The problem at this site on a DUF4198 domain-containing protein from the Vibrio harveyi group is that greasy and charged groups lie side by side. Aromatic and aliphatic side chains on its strands are interspersed with glutamates and exposed backbone, so a binder has to cover nonpolar surface without stranding polar groups away from water.

The target sequence is: MIVLVEVFRDGQWQEANPQIGEMVRSTYSSGHVVEAAYMPSSEVPDALYPITLTQVDGAHSVNESLTRISATQGATIVLSGTVPIPDKAFITPIESINIATGGRTTLYKETQVINGVFQIELTLPAGKYRVTQELMNSELPKPFFSLEPIDIYITI

The starting design, a three-helix minibinder of 68 residues, is: QNLVGMSEEELEKKLLELFNEFKESPSPFKEVYEVIKSQVKGDEEEFQKKMRFTFKVYLKWRKLEAQQ

Predicted starting complex, target first:
């Protein structure tokens, strides 16, 4: 249950009714604080917010569109990109496929957006990994992001 | 704070309570992620295992919320 709502306006947090795009800070009865841009679901445009990769470091092969990434097990891969939202964190779910067993699991990585830019650092066991638009939105109440599918191949 | 030592039955009950508390958040799952992260520092395998369970509870919670 939210017990306090504040808007960042005129350089400070103050109790006020937010306008679309303003940063809102909500304090919950549990003591947790959430900061997010004010974007009520009924006022979200038909287009979703695009997540776009701009750079991949630590891989030994990446295609032109940065959607197909190959690296060696144990390498640290850094995915950098943009998303046109205010500063906030979101969860990036990554489907992993175990090469030896064919088993599928999901791992969850928090991704921070600062000035519309994000980075995510990954060190992964051998296998196939993918992130899709459906997966990105699976933990959200309503679809919010658009994303070109990203495939990551990790070899021994 | 007590989530680390709970049985799955106890954890599910507490997670449902947390999701209800965060129901007006843009991302209740992300809010609970932060709670779990604060309690499972330094053990990535245990953290991911709990997060996979948490997602299952999240889906159950969404079904319960949709029935209201």
């Amino acid at each position: 249950m939210i017990v306090l709502v504040e808007v960042f306006r005129d350089g400070q947090w103050q109790e006020a009714n937010p306008q679309i795009g303003e940063m809102v800070r909500s304090t919950y009865s549990s003591g947790h604080v959430v900061e997010a841009a004010y974007m009520p679901s009924s006022e979200v445009p038909d287009a979703l917010y695009p997540i776009t990769l701009t750079q991949v470091d630590g891989a030994h092969s990446v295609n032109e569109s940065l959607t197909r990434i190959s690296a060696t097990q144990g390498a640290t891969i850094v995915l950098s990109g943009t998303v046109p939202i205010p500063d906030k964190a979101f969860i990036t779910p990554i489907e992993s496929i175990n090469i030896a067993t064919g088993g599928r699991t999901t791992l969850y990585k928090e991704t921070q957006v600062i000035n519309g830019v994000f980075q995510i650092e990954l060190t992964l066991p051998a296998g196939k990994y993918r992130v899709t638009q459906e997966l990105m939105n699976s933990e959200l109440p309503k679809p919010f992001f658009s994303l070109e599918p990203i495939d990551i191949y990790i070899t021994i | 704070q007590n989530l680390v030592g709970m049985s799955e039955e106890e954890l599910e009950k507490k997670l449902l309570e947390l999701f209800n508390e965060f129901k007006e958040s843009p991302s209740p799952f992300k809010e609970v992620y932060e709670v779990i992260k604060s309690q499972v520092k330094g053990d990535e395998e245990e953290f991911q295992k709990k997060m996979r369970f948490t997602f299952k509870v999240y889906l159950k919670w969404r079904k319960l919320e949709a029935q209201q």

All structures here are computed, as is every verdict on whether binding rises, falls or holds; nothing is measured. The binder's first helix meets target M1, Y28 and H32, its second crosses target I91, Y108 and E110, and its third runs from target T106 to the stretch from S138 to P141. Each variant is built on the best design so far, the template, and compared with it.

The S27Y+P28L variant's predicted affinity sinks far below the template's. Where the binder enters its second helix, S27 hydrogen-bonds to target E139 and P28 rests against target P141. With bulkier residues at both, the binder cannot be placed reliably. Serine and proline are good at starting helices, so local shape may suffer along with the contacts, though either replacement could be responsible.

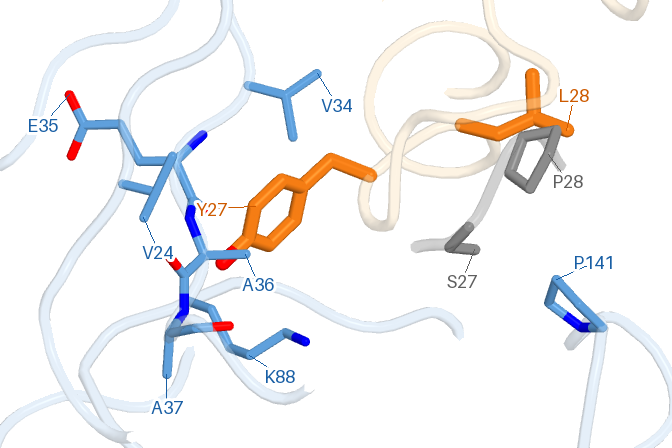
S27Y+P28L laid onto the template's pose near target V34, K88 and P141, with old side chains gray, new ones orange and target residues blue. Dashes in these pictures mark polar contacts in a single prediction; the text follows the consensus of the predictions, so the two can differ.

The F22Q variant is expected to bind about as strongly as the template. In the first helix, F22 lies against target Y28 and H32, whereas glutamine finds no lasting partner. Binder E21 also loses its hydrogen bonds to target M1, S29 and S30. The contacts do not explain why this costs so little, and the template keeps F22.

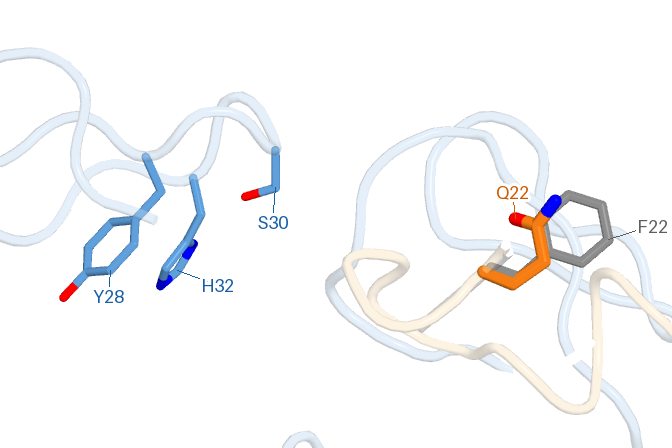
F22Q with target Y28, S30 and H32.

Swap in F29V and the binder is predicted to end up much weaker, with no dependable docking position. From the second helix, F29 spans target Y108 and E139. Valine is also hydrophobic, but it is short and favors helices less, so I infer that greasiness alone is not enough here.

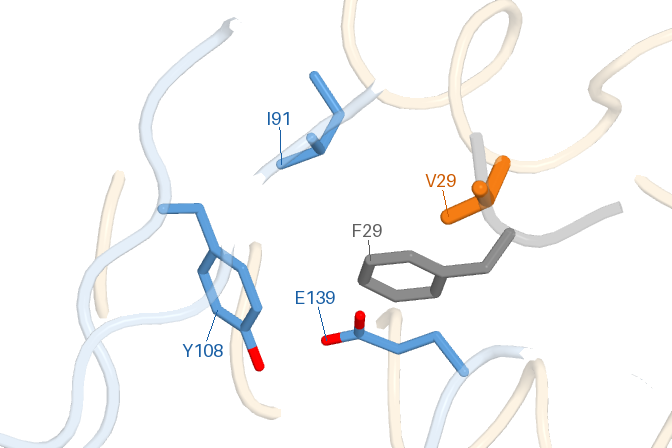
F29V with target I91, Y108 and E139.

K30L+V35I comes out stronger than the template in the prediction, and both second-helix replacements are carried forward. L30 covers target A89 and I91 as lysine did, but without bringing a charge to that nonpolar patch. I35 loses valine's steady contact with target H32, and binder R62 trades target P141 for the backbone of S138. Leucine is the more natural explanation, but the two are not tested apart.

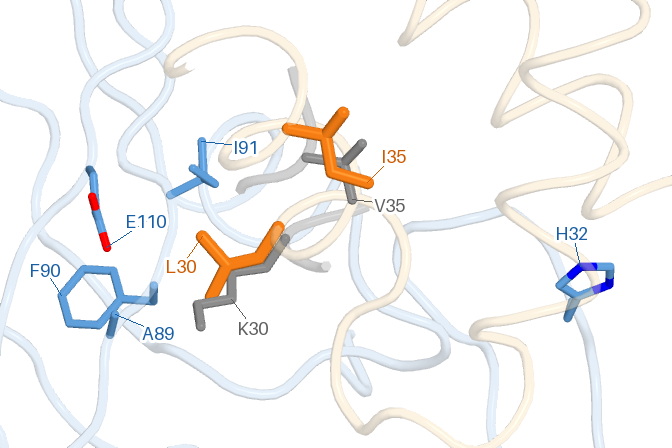
K30L+V35I with target H32, A89, I91 and E110.

Introducing Y33H sharply lowers predicted affinity and leaves the binding mode uncertain. Y33, in the second helix, lies across target I91, Y108 and E110 and hydrogen-bonds to the E110 backbone. The smaller, more polar histidine presumably can neither cover that surface nor reach the same partner.

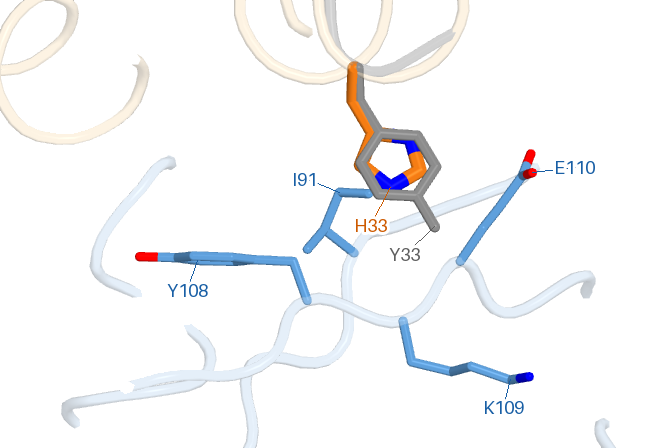
Y33H laid onto the template's pose, with target I91, Y108 and E110.

The modelled affinity of S27D+F29G falls well short of the template's, and no convincing complex emerges. Glycine removes the ring that touches target I91, Y108 and E139, while aspartate puts a negative charge where serine hydrogen-bonded to target E139. Given the valine result, losing F29 could be enough by itself.

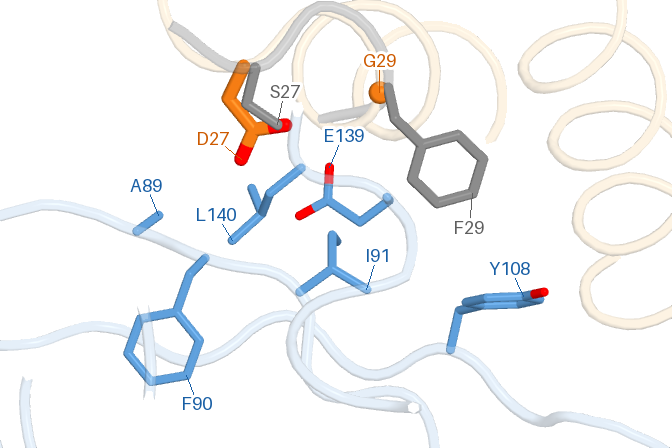
S27D+F29G laid onto the template's pose, with target I91, Y108 and E139.

The P26W+F29W variant is predicted to bind less strongly. Binder loop position 26 stays marginal, grazing target A89 instead of P141. W29 keeps phenylalanine's partners, target I91, Y108 and E139, but binder Y33 loses contact with Y108. The larger ring may crowd its neighbor, although removing the loop proline could also matter.

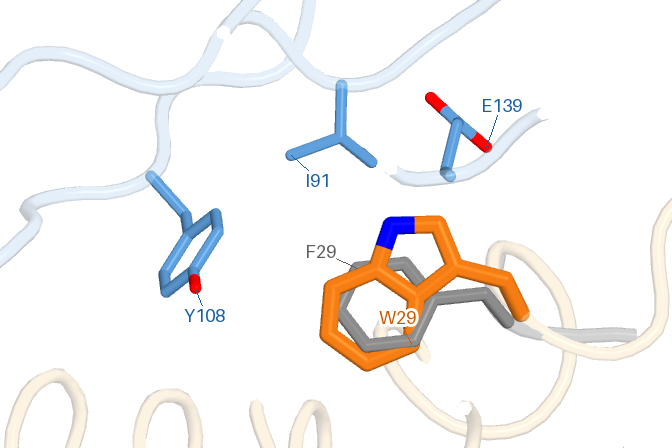
F29W with target I91, Y108 and E139, the old binder laid onto the new pose.

With F55H, the design is expected to become a stronger binder, and this variant becomes the template. In the third helix, F55 simply leans on target Y108, S138 and E139. Histidine still lies against Y108 and E139 and adds hydrogen bonds to Y108 and S138, which suggests that this spot suits a ring with polar atoms. Elsewhere, binder R52 gains a hydrogen bond to target T105, and binder S27 loses its bond to target E139.

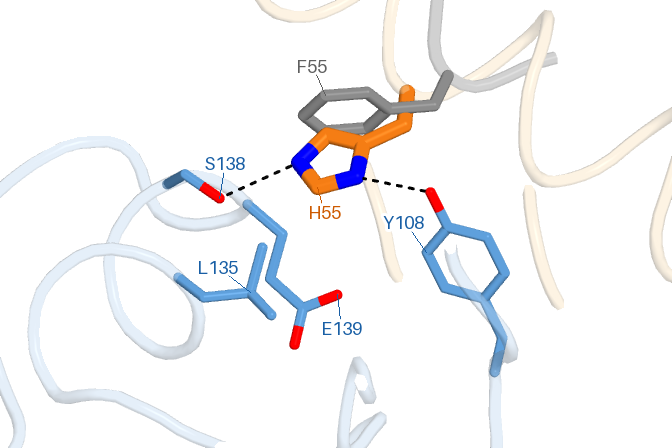
F55H with target Y108, L135, S138 and E139.

Against the template, S7T+Y58K is computed to be far weaker, without a trustworthy pose. Binder S7 sits in a loop with no lasting target contact, but Y58, in the third helix, covers target E139 and L140 and hydrogen-bonds to the L140 backbone. Lysine might seem a good partner for E139, yet it lacks the ring's flat face, and I suspect that is the larger loss.

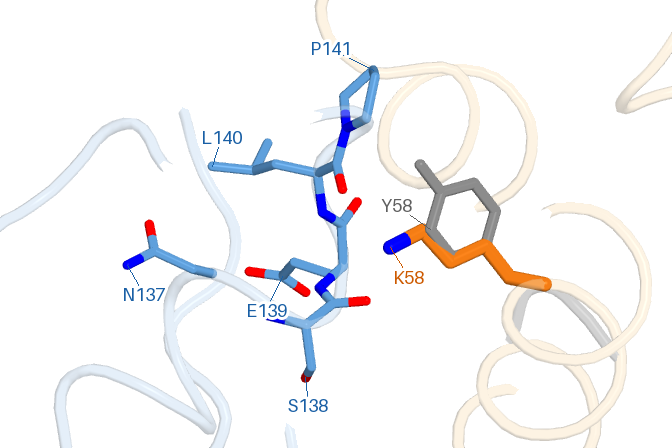
Y58K laid onto the template's pose, with target S138, E139, L140 and P141.

Introducing K14E+H55F lowers modelled affinity a great deal. Restoring phenylalanine keeps the contact with target Y108, S138 and E139 but forfeits histidine's hydrogen bonds, and binder R52 lets go of target T105 and Y108. Position 14, in the first helix, has no steady contact either way; its charge reversal could still affect the binder's fold or its approach to an acidic site.

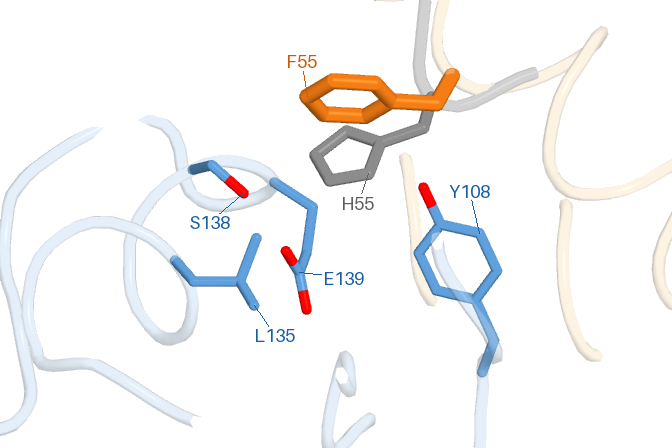
H55F with target Y108, L135, S138 and E139.

The L30R+K37M variant's computed affinity drops below the template's. In effect, the salt bridge to target E110 moves along the second helix: R30 gains it, while M37 only brushes the glutamate that K37 paired with. Leucine's contact with target I91 disappears, so the likely net result is less nonpolar burial for no extra charge pairing.

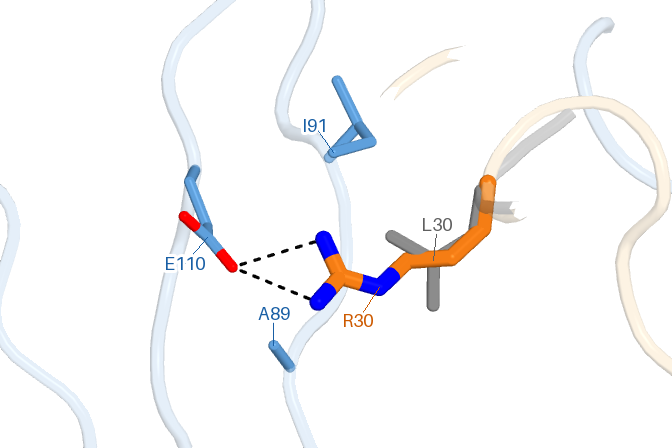
L30R with target A89, I91 and E110.

Y33L+Y58K is expected to bind far less strongly, and its position on the target is unresolved. The binder loses the tyrosine that touches target I91 and hydrogen-bonds to E110, as well as the one lying over target E139 and L140. Neither new side chain offers a ring with a hydroxyl, but their shares of the loss cannot be separated.

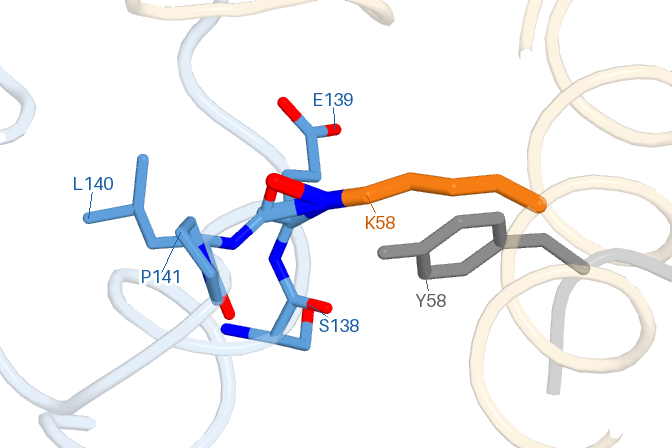
Y58K with target S138, E139, L140 and P141.

Swap in V32L+H55F and the prediction is a weaker binder. Position 32, in the second helix, makes no lasting target contact with either residue. F55 again gives up the hydrogen bonds to target Y108 and S138, and binder F29 slips off target I91. A second decline with phenylalanine agrees with the earlier gain from histidine alone.

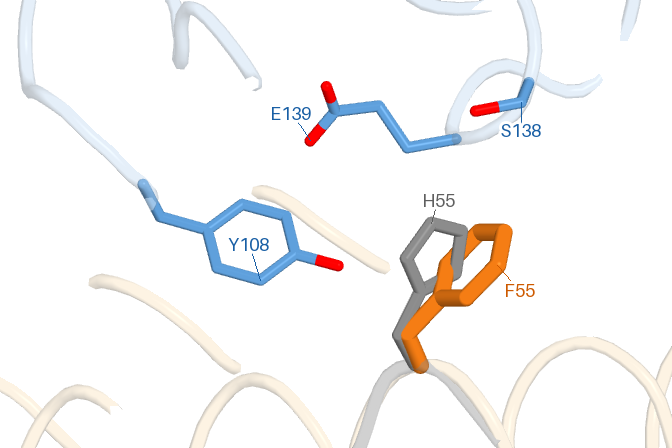
H55F with target Y108, S138 and E139, the old binder laid onto the new pose.

Compared with the template, F29R+L30M is predicted to be much weaker. R29 forms a salt bridge with target E139 but abandons I91 and Y108, and binder H55 loses its hydrogen bond to that same tyrosine. M30 actually touches more of the target, reaching A89 and F90 as well as I91. Apparently neither addition makes up for the missing phenylalanine.

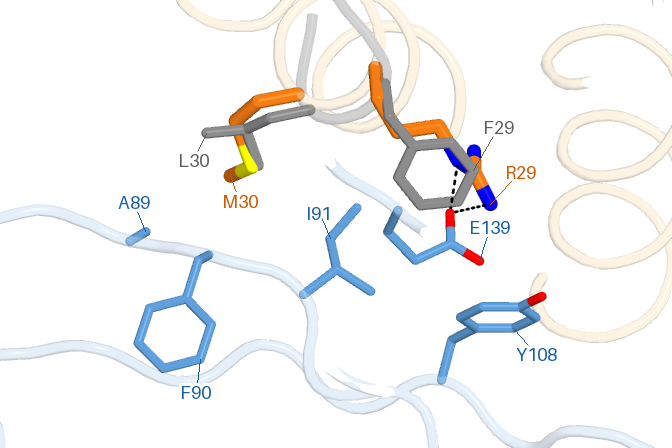
F29R+L30M with target A89, F90, I91, Y108 and E139.

Introducing Y58V lowers the computed affinity. Valine still touches target E139 but loses both the contact and the backbone hydrogen bond with L140. Binder P28 and L59 also come away from target P141 and S138, respectively. This single replacement suggests that tyrosine's reach helps hold this edge of the interface together.

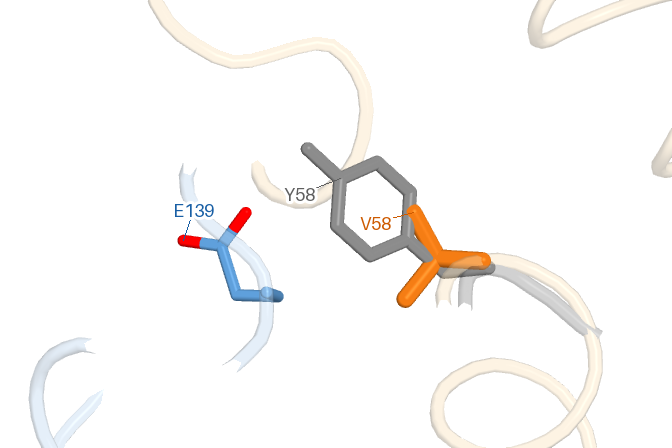
Y58V with target E139, the old binder laid onto the new pose.

The predicted affinity of Y33Q+K37D lies far beneath the template's, and no reliable pose is found. Both replacements face target E110. Glutamine can hydrogen-bond but lacks the ring that also covers target I91, and aspartate turns the salt bridge from K37 into a likely repulsion.

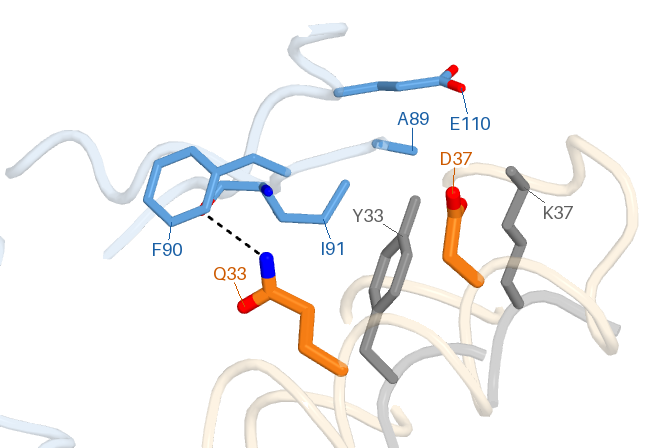
Y33Q+K37D with target A89, F90, I91 and E110.

The S25E+E34R variant is predicted to bind more strongly, and it becomes the template. In the binder's loop, S25 has no steady partner by this stage, whereas E25 hydrogen-bonds to target Y28 and lies against Y28 and V34. In the second helix, E34 sits close to the like-charged target E110; R34 forms a salt bridge with it, taking over from binder K37. Binder E21 also bonds to the target M1 backbone. Both added contact and relieved repulsion are plausible causes, and neither is isolated.

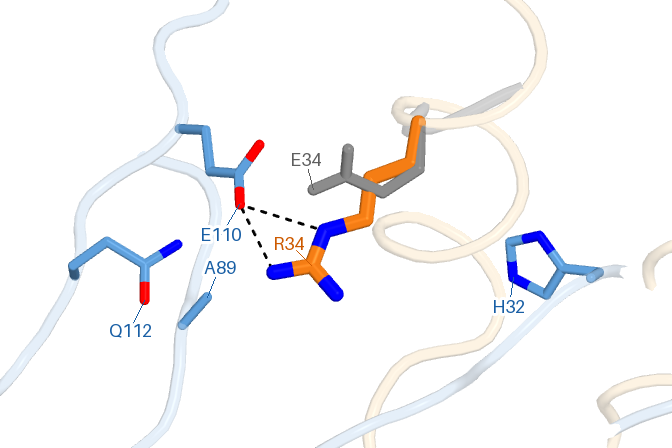
E34R with target H32, A89, E110 and Q112, the old binder laid onto the new pose.

Put in E21Q and the binder is expected to end up far weaker. E21, in the first helix, hydrogen-bonds to the backbone of target M1 and rests on Y28; glutamine holds neither. Binder F22 loses target Y28 and H32, and binder E25 loses its bond to Y28. The carboxylate may be attracted to the target's amino terminus. Since F22Q disturbed this region at little predicted cost, its importance may depend on the template.

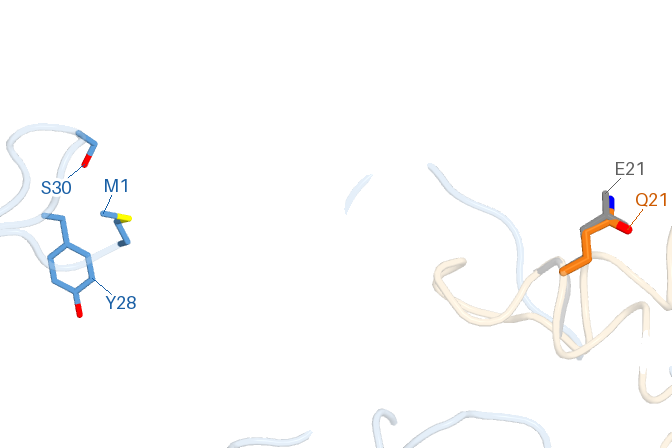
E21Q with target M1, Y28 and S30.

Q48V+H55G, set against the template, is predicted to be far weaker and cannot be docked with any certainty. In the third helix, Q48 touches target L107 and hydrogen-bonds to the Y108 backbone, which valine's side chain cannot do. Glycine removes histidine's ring and its bonds to target Y108 and S138, and may loosen the helix too. Either could contribute.

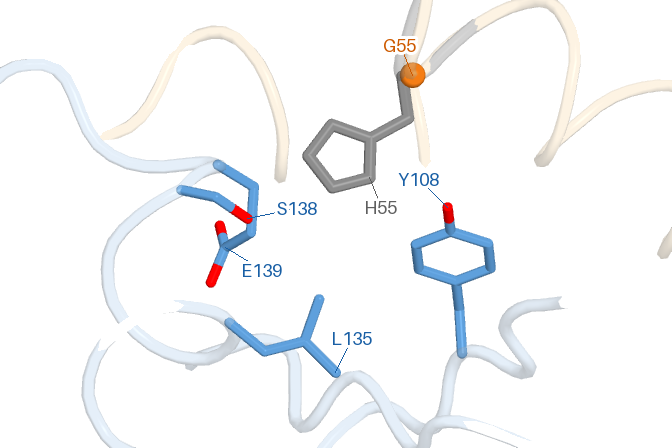
Q48V+H55G laid onto the template's pose, with target Y108, L135, S138 and E139.

The best design overall carries S25E+K30L+E34R+V35I+F55H. It is predicted to bind far better than the starting design, with a confidently modelled interface.

Its sequence is: QNLVGMSEEELEKKLLELFNEFKEEPSPFLEVYRIIKSQVKGDEEEFQKKMRFTHKVYLKWRKLEAQQ

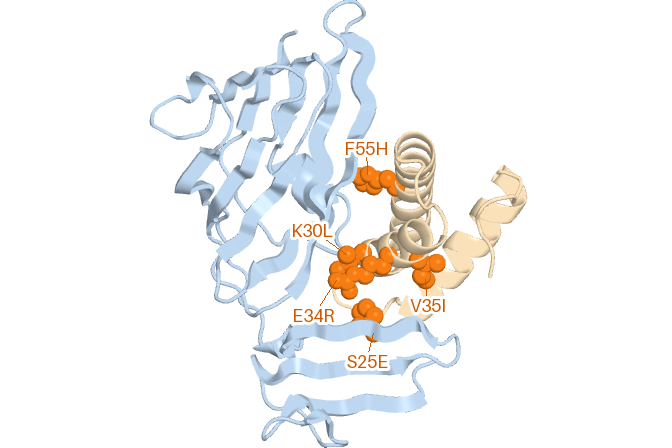
The whole final complex, with the target pale blue, the binder pale orange and side chains that differ from the start as orange spheres.

The predictions favor a binder that covers target I91, Y108 and the E139–L140 stretch with rings: phenylalanine at 29, tyrosine at 33 and 58, and histidine at 55, where hydrogen bonds to target Y108 and S138 appear to give it the edge over phenylalanine. Around that core they favor leucine at 30 over target A89 and I91, arginine at 34 facing target E110, and glutamates at 21 and 25 toward target M1 and Y28. The evidence for 25, 30 and 34 comes only from paired replacements, as does the case for keeping S27, P28 and Q48. F22 looks dispensable, at least in the starting design.

The computed outcomes argue against shrinking the central rings, neutralizing E21 in the final design, or placing acidic side chains beside the target's glutamates. They also discourage trading nonpolar contact for charge: a salt bridge to target E110 or E139 seems worth having only if the surface around I91 and Y108 stays covered.